# Mutating a minibinder against regX3

The target is sensory transduction protein regX3.

Target sequence: MRIALIEPDLRHAELVSRLLFAAGHACQHFSASEPFLNSAKQLFFDLLLTEAWAGDRCAEDVIALAREVLPGLPVIVTMKAPRESELVAALHAGADDCLAKPVRGPEMLARVDALIRRAGFRRPRSRSREIFGDYAFDGGRSIVMFRGVAVPLTPKELRFALLLFSNMSRPVSRAQILETVWGRRDIRSRTLDTHASRIRAKLELRPEHGYALTPLYGYGYRLDPVSGTSGNDGNDEPPRTETIVETL

Starting binder: GYQDVIDLLREKAPGEEWADELIDVLERARAGEITIDEAIDEADDIYPQVGNEDMEYYNTALLHLLEVKNQ

In silico complex, binder last:
């Protein structure tokens, strides 16, 4: 299951992500609600775990906005040292459950699983969300349909590609890639780069095919659309700006 | 590894009965005296004793057991 985590505290986010991955979920971490809301327009999430202060707005507002984008999204609010009145207010605002921080690992995992299971009967997966140009992602079969051909990906390759496509034209840091793909940050850099090379080859992410997957030295990766894919090489400038390379 | 978690519990929760019980679980799991599933079950029985101020150390031990199970 894909779980969105809004958590400004990076140490707590890493622990939660690792617990969720170890329990067989995928977790995508956001430090604020706006990046999550933008991703939710293109990706399907089975559950939202959000801190009461979601970095840029309160959880009550996040719940309302998230459900406009993902109808029926199960939401758990995490709170540091909550008063009973804060717990009640979150539930009245539409949270399905609340957890006090530091989260109790067994309780968090049990409540996540229960909410996903209950909601699964009522939330059909939207097929239109995980389609990017000629690429249609099917997480259930671990494939990408590309130009009428089913391209098999490993679960890690699928998560990595989805992260890149959902962040088209924006840099994605190594830390975010490692956390989203492996659920932990203590993975060797060479392993990340090997996976990037595999998805570039498997999905034909090359300028002559309309895309450039660019390593941003010391930072991460960026996937860009490239103008001129209809065969006119002499009159376009790739929308990938030189300024992103220079800032690394 | 197992020893890093055991050392953390000894350093951060000295004298706590729940921590001594969890260290024993970790040691028996490392020695192969119980299965990883049995160790997780025993850790689950311990968790109600753990106060919120120490929960981060319990979670570190639980995470280790879960990661071992998934290897």
């Amino acid at each position: 299951m894909r779980i969105a985590l809004i958590e400004p505290d990076l140490r707590h986010a890493e622990l939660v992500s690792r617990l969720l991955f170890a329990a067989g979920h995928a977790c995508q971490h956001f430090s604020a609600s706006e990046p999550f809301l933008n991703s939710a327009k293109q990706l399907f999430f089975d559950l939202l775990l959000t801190e009461a202060w979601a970095g840029d707005r309160c959880a009550e507002d996040v719940i309302a906005l998230a459900r406009e984008v993902l109808p029926g999204l199960p939401v758990i609010v995490t709170m540091k040292a909550p008063r009973e009145s804060e717990l009640v207010a979150a539930l009245h605002a539409g949270a399905d459950d609340c957890l006090a921080k530091p989260v109790r690992g067994p309780e968090m995992l049990a409540r996540v699983d229960a909410l996903i299971r209950r909601a699964g009967f009522r939330r059909p997966r939207s097929r239109s969300r995980e389609i990017f140009g000629d690429y249609a992602f099917d997480g259930g079969r671990s494939i990408v349909m590309f130009r009428g051909v089913a391209v098999p990906l490993t679960p890690k390759e699928l998560r990595f590609a989805l992260l890149l496509f959902s962040n088209m034209s924006r840099p994605v840091s190594r830390a975010q890639i490692l956390e989203t793909v492996w659920g932990r940050r203590d993975i060797r850099s060479r392993t990340l780069d090997t996976h990037a090379s595999r998805i570039r080859a498997k999905l034909e992410l090359r300028p002559e095919h309309g895309y450039a997957l660019t390593p941003l030295y010391g930072y991460g990766y960026r996937l860009d659309p490239v103008s001129g894919t209809s065969g006119n090489d002499g009159n376009d400038e790739p929308p990938r700006t030189e300024t992103i390379v220079e800032t690394l | 590894g197992y020893q890093d978690v055991i050392d953390l519990l000894r350093e951060k929760a000295p004298g706590e009965e729940w921590a001594d019980e969890l260290i024993d679980v970790l040691e028996r799991a490392r020695a192969g005296e119980i299965t990883i599933d049995e160790a997780i079950d025993e850790a689950d029985d311990i968790y109600p004793q753990v106060g919120n101020e120490d929960m981060e150390y319990y979670n570190t031990a639980l995470l280790h057991l879960l990661e071992v199970k998934n290897q």

All structures and binding outcomes here are computed predictions, not measurements.

## D37Y

The binder's D37, on helix 3, has no stable target contact. With tyrosine there, what follows for predicted binding is no net effect. Y37 makes no stable contact either, probably because it lies away from the interface. The starting design remains the incumbent, the best so far.

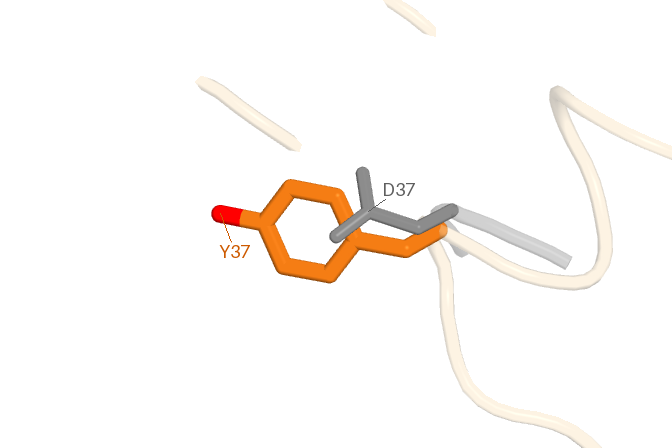
D37Y, with the old side chain gray and the new one orange; target residues, blue elsewhere, are too distant to appear. Only one of the repeated predictions is pictured each time, with dashes for its possible hydrogen bonds; the text goes by what most predictions agree on, which may be fewer bonds.

## D44F+M55L+N59F+N70M

The binder's D44 grazes target P106, and M55 rests on target R104. N59 touches the target's L15 and hydrogen-bonds to its backbone at V103 and G105, as N70 does at A22. Given these four mutations, binding is expected to diminish. The mutant has no reliable pose. Phenylalanine cannot replace N59's hydrogen bonds, a plausible cause but not an isolated one.

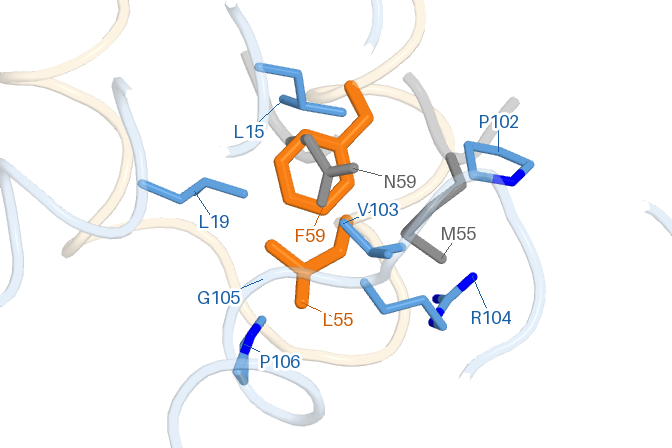
N59F and M55L beside target L15, V103, R104 and G105.

## D44E+G51A+Y58D+N59L

Binder D44 and G51 lightly touch target P106 and R104 respectively, Y58 lies against that proline, and N59 bonds to the target backbone. Predicted affinity is compromised, and the binder cannot be placed confidently. Losing the aromatic ring or the bonding amide could be responsible.

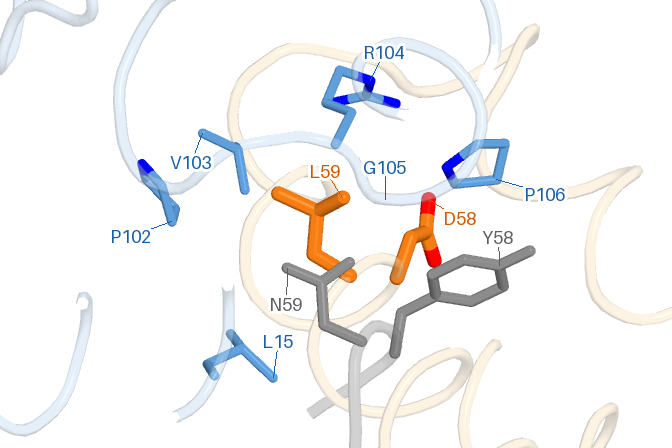
N59L and Y58D, overlaid on the incumbent's pose, near target L15, V103, G105 and P106.

## M55E

Glutamate replaces the binder's helix 4 methionine, which leans on target R104. The predicted result is impaired binding, with no dependable pose. An acid near arginine sounds attractive, but methionine's flexible, nonpolar packing may matter more than charge pairing.

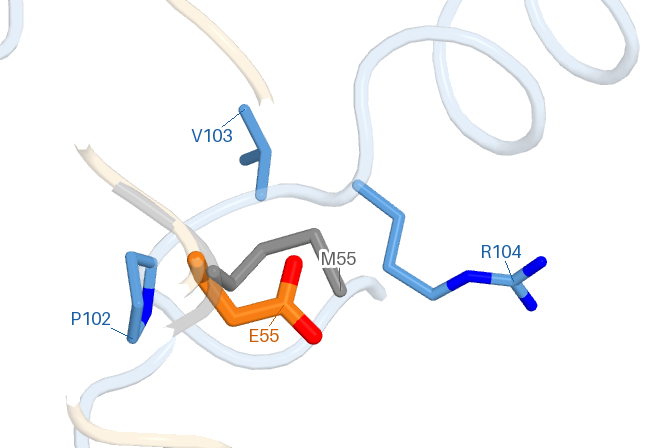
M55E beside target P102, V103 and R104.

## P48D+N52L+M55W+E67Y

Binder P48 has no lasting contact, N52 hydrogen-bonds to target R104, M55 packs against that arginine, and E67 forms a salt bridge with target R18. The model expects weaker binding from this mutant and finds no convincing complex. Lost polar partners or tryptophan's bulk might explain it.

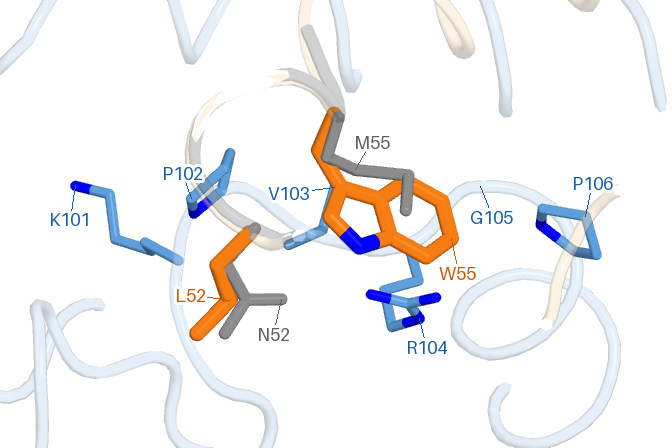
M55W and N52L, overlaid on the incumbent's pose, near target P102 and R104.

## D44Q+M55I+L62K+N70F

On the binder, D44 skims target P106, M55 meets target R104, L62 covers target G105 and P106, and N70 bonds to target A22's backbone. Modelled affinity falls, and the pose is uncertain. Burying lysine's charge where leucine sat could be costly, though any of the four mutations may contribute.

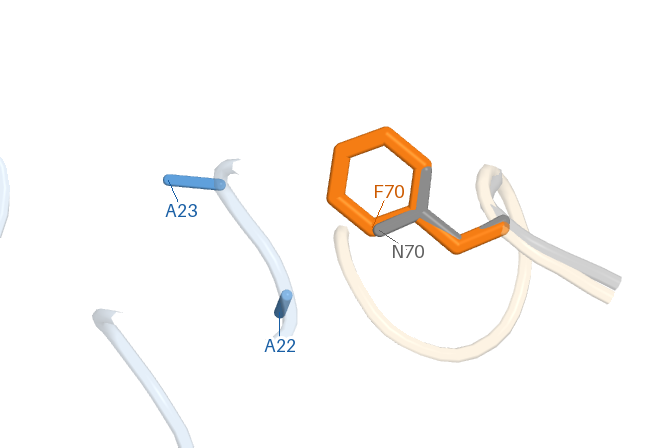
N70F, overlaid on the incumbent's pose, beside target A22 and A23.

## L66I

The binder's L66, which sits against target A22 from helix 4, becomes its isomer. What follows is a predicted loss in binding, without a trustworthy pose. Isoleucine branches closer to the backbone, which may suit both the helix and this contact less well.

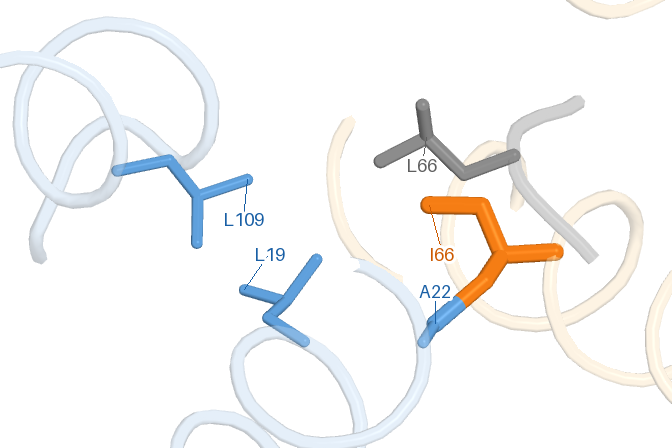
L66I among target L19, A22 and L109.

## V50L+G51S+L66F+E67M

In a binder loop, V50 bonds through its backbone to target R104, which G51 brushes. Binder L66 contacts target A22, and E67 pairs with target R18. Given these mutations, expected binding declines. No clear pose emerges, and the removed charge cannot be separated from the added bulk as a cause.

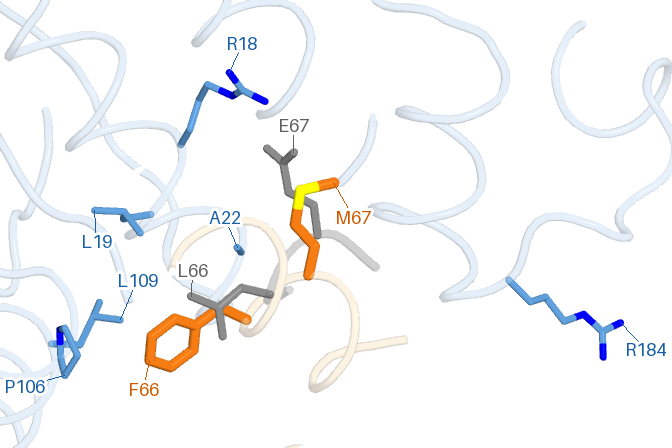
L66F and E67M near target R18, L19, A22 and L109.

## D44N+Y47W+G51S+L62K

Binder Y47 lies across target R104 and P106, and L62 across target G105 and P106, while D44 and G51 make only glancing contacts. Computed affinity is compromised, with no secure placement. Both mutants containing L62K fare poorly, but neither tests it alone.

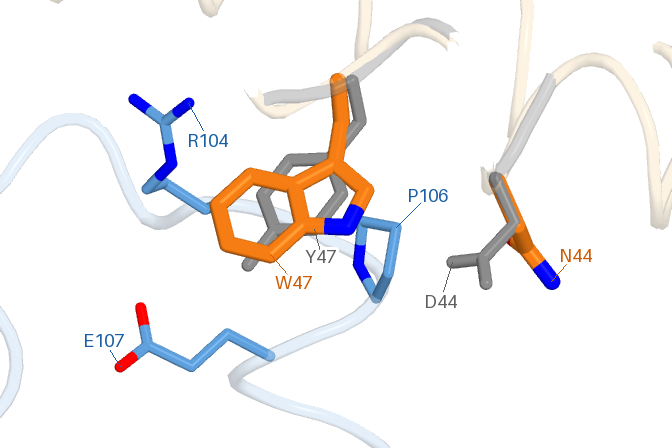
Y47W and D44N, overlaid on the incumbent's pose, near target R104, P106 and E107.

## K69R

Arginine replaces the binder's K69, a helix 4 residue without a steady target partner. The predicted effect is enhanced binding. R69 just reaches target A22, a contact too light to explain the gain clearly. This mutant becomes the incumbent.

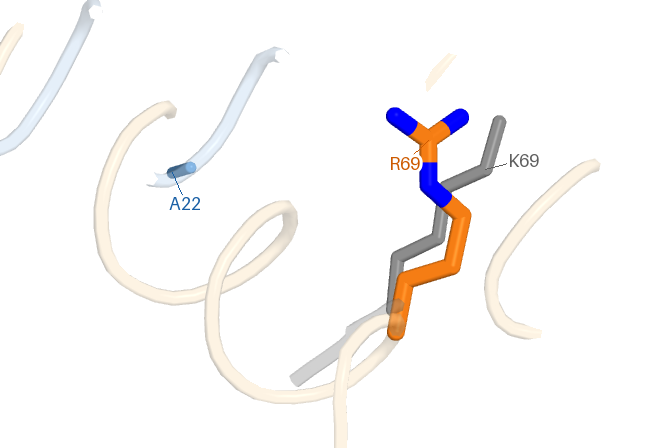
K69R beside target A22.

## Y47K

In the new incumbent, Y47 on helix 3 packs against target R104 and P106 and hydrogen-bonds to that arginine through both backbone and side chain. Given lysine here, the model expects greatly diminished binding. No reliable pose is found, perhaps because the new positive charge is repelled by target R104.

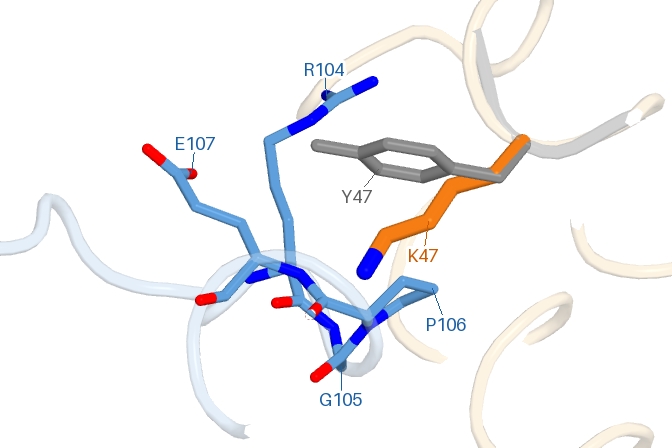
Y47K, overlaid on the incumbent's pose, near target R104, P106 and E107.

## L62Y

The binder's L62 faces target G105 and P106 from the middle of helix 4. With tyrosine, predicted affinity is greatly improved. Y62 keeps those contacts and adds target L19. Meanwhile, binder Y47 gains packing against target E107 and loses its side-chain hydrogen bond to target R104.

Glycine has no side chain, so target G105 probably leaves room that a broad ring fills better than leucine. L62Y joins K69R in the incumbent.

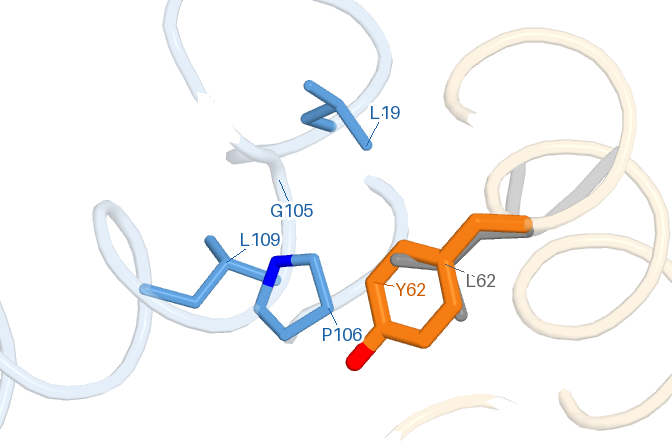
L62Y among target L19, G105, P106 and L109.

## Y47E+V50D+M55Y+N70Y

Binder Y47 and V50 both offer backbone hydrogen bonds to target R104, and Y47 also packs along target R104, P106 and E107. M55 touches target P102 and R104, and N70 bonds to target A22's backbone. Changing all four brings severe predicted impairment.

E47 only grazes target R104, D50 has no stable contact, Y55 keeps methionine's partners, and Y70 rests on target F21. Target R104 loses its bond to binder N52 and bonds instead to Y58 and the backbones of D44 and I46. This rearrangement may be the cost, though no single mutation can be blamed.

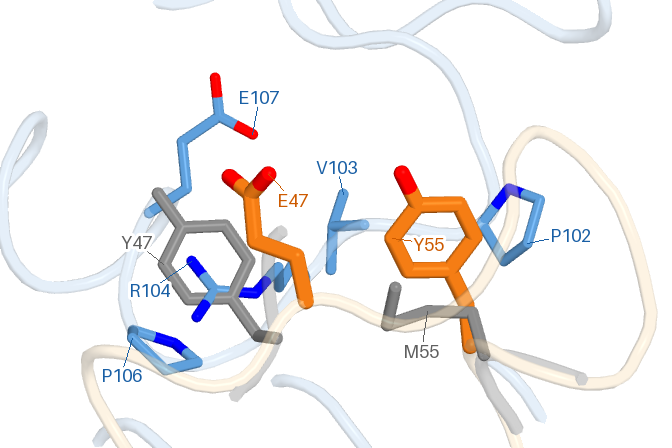
M55Y and Y47E near target P102, R104, P106 and E107.

## E27Q+D44E+Q49R+T60I

Binder E27, Q49 and T60, on helices 2, 3 and 4, lack steady target contacts, and D44 only skims target P106. Given these mutations, binding is expected to improve. E44 now packs against that proline, while the other three still make no stable contact. Glutamate's extra reach may help, but its share is not isolated. All four pass into the incumbent.

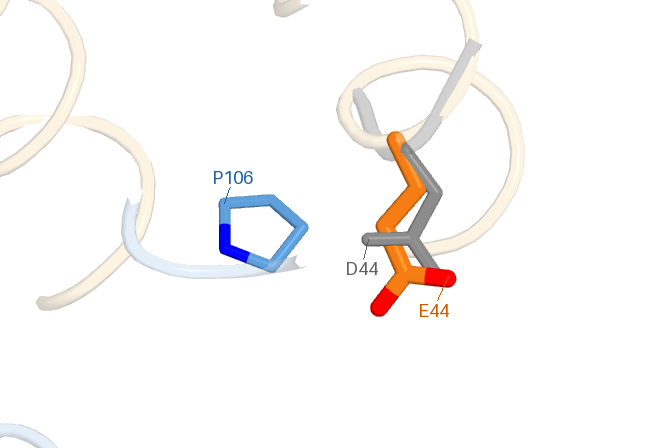
D44E beside target P106.

## V50D

The binder's loop residue V50 hydrogen-bonds to target R104 through its backbone. With aspartate, predicted affinity is compromised. D50 loses that bond, and binder Y47 loses both its own backbone bond and its packing against target P106 and E107. Target R104 turns to binder Y58 and the backbones of E44 and I46.

The earlier mutant containing V50D shows the same switch, suggesting that this side chain shapes how the loop presents its backbone.

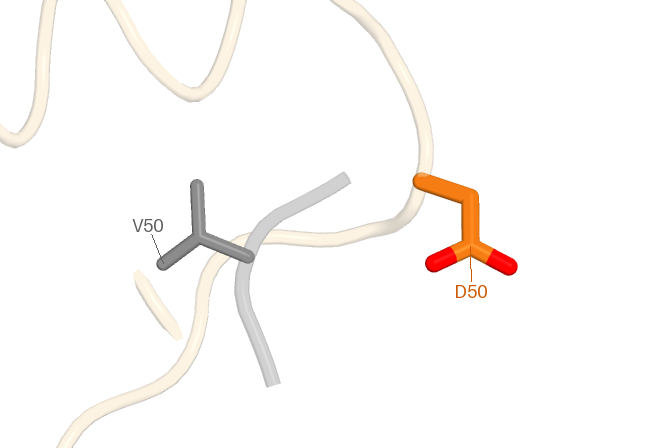
V50D, with the old binder overlaid on the new pose and no target residue close enough to draw.

## Y47S

Serine replaces binder Y47, which contacts target R104, P106 and E107 and bonds to the arginine through its backbone. What follows for modelled binding is essentially no change, so the incumbent stays. S47 keeps the backbone bond and still meets target P106. The ring thus seems dispensable here, hinting that Y47K suffers more from gaining lysine than from losing tyrosine, although that mutant starts from an earlier incumbent.

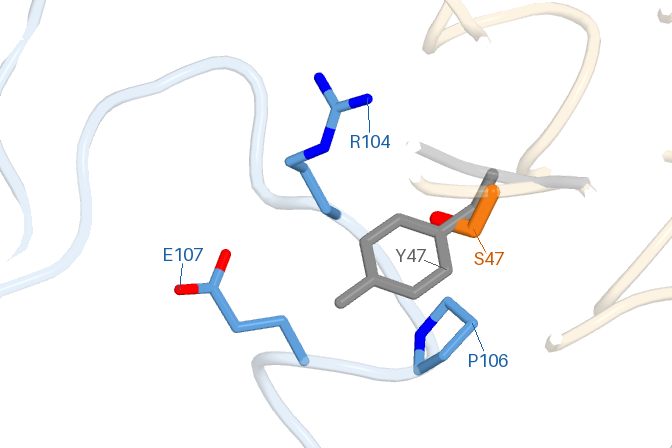
Y47S near target R104, P106 and E107.

## The final design: E27Q+D44E+Q49R+T60I+L62Y+K69R

The best design overall is predicted to bind far better than the start, with a confidently modelled interface.

Final binder: GYQDVIDLLREKAPGEEWADELIDVLQRARAGEITIDEAIDEAEDIYPRVGNEDMEYYNIAYLHLLEVRNQ

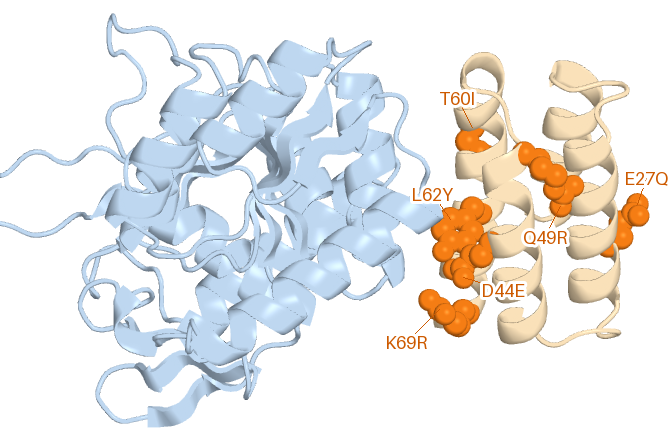
The final complex, with the target pale blue, the binder pale orange and the mutated side chains as orange spheres.

## What regX3 wants from a binder

The predictions favor a binder whose helix 4 combines nonpolar packing with well-placed polar groups. The clearest gain is tyrosine at binder position 62, which in the final complex covers target L19, G105, P106 and L109. Nearby, binder L63 meets target R18 and L19, and leucine is preferred to isoleucine at 66, against target A22. Binder N59 and N70 bond to the target backbone, E67 pairs with target R18, and E44 and Y58 flank target P106, though none of these five is tested alone.

Around target R104, the predictions favor flexible, nonpolar M55, hydrogen-bonding N52 and backbone bonds from binder positions 47 and 50. Tyrosine or serine serves at 47, and valine suits 50. They disfavor lysine at 47, aspartate at 50 and glutamate at 55: all three positions appear to want uncharged side chains, even though they face an arginine.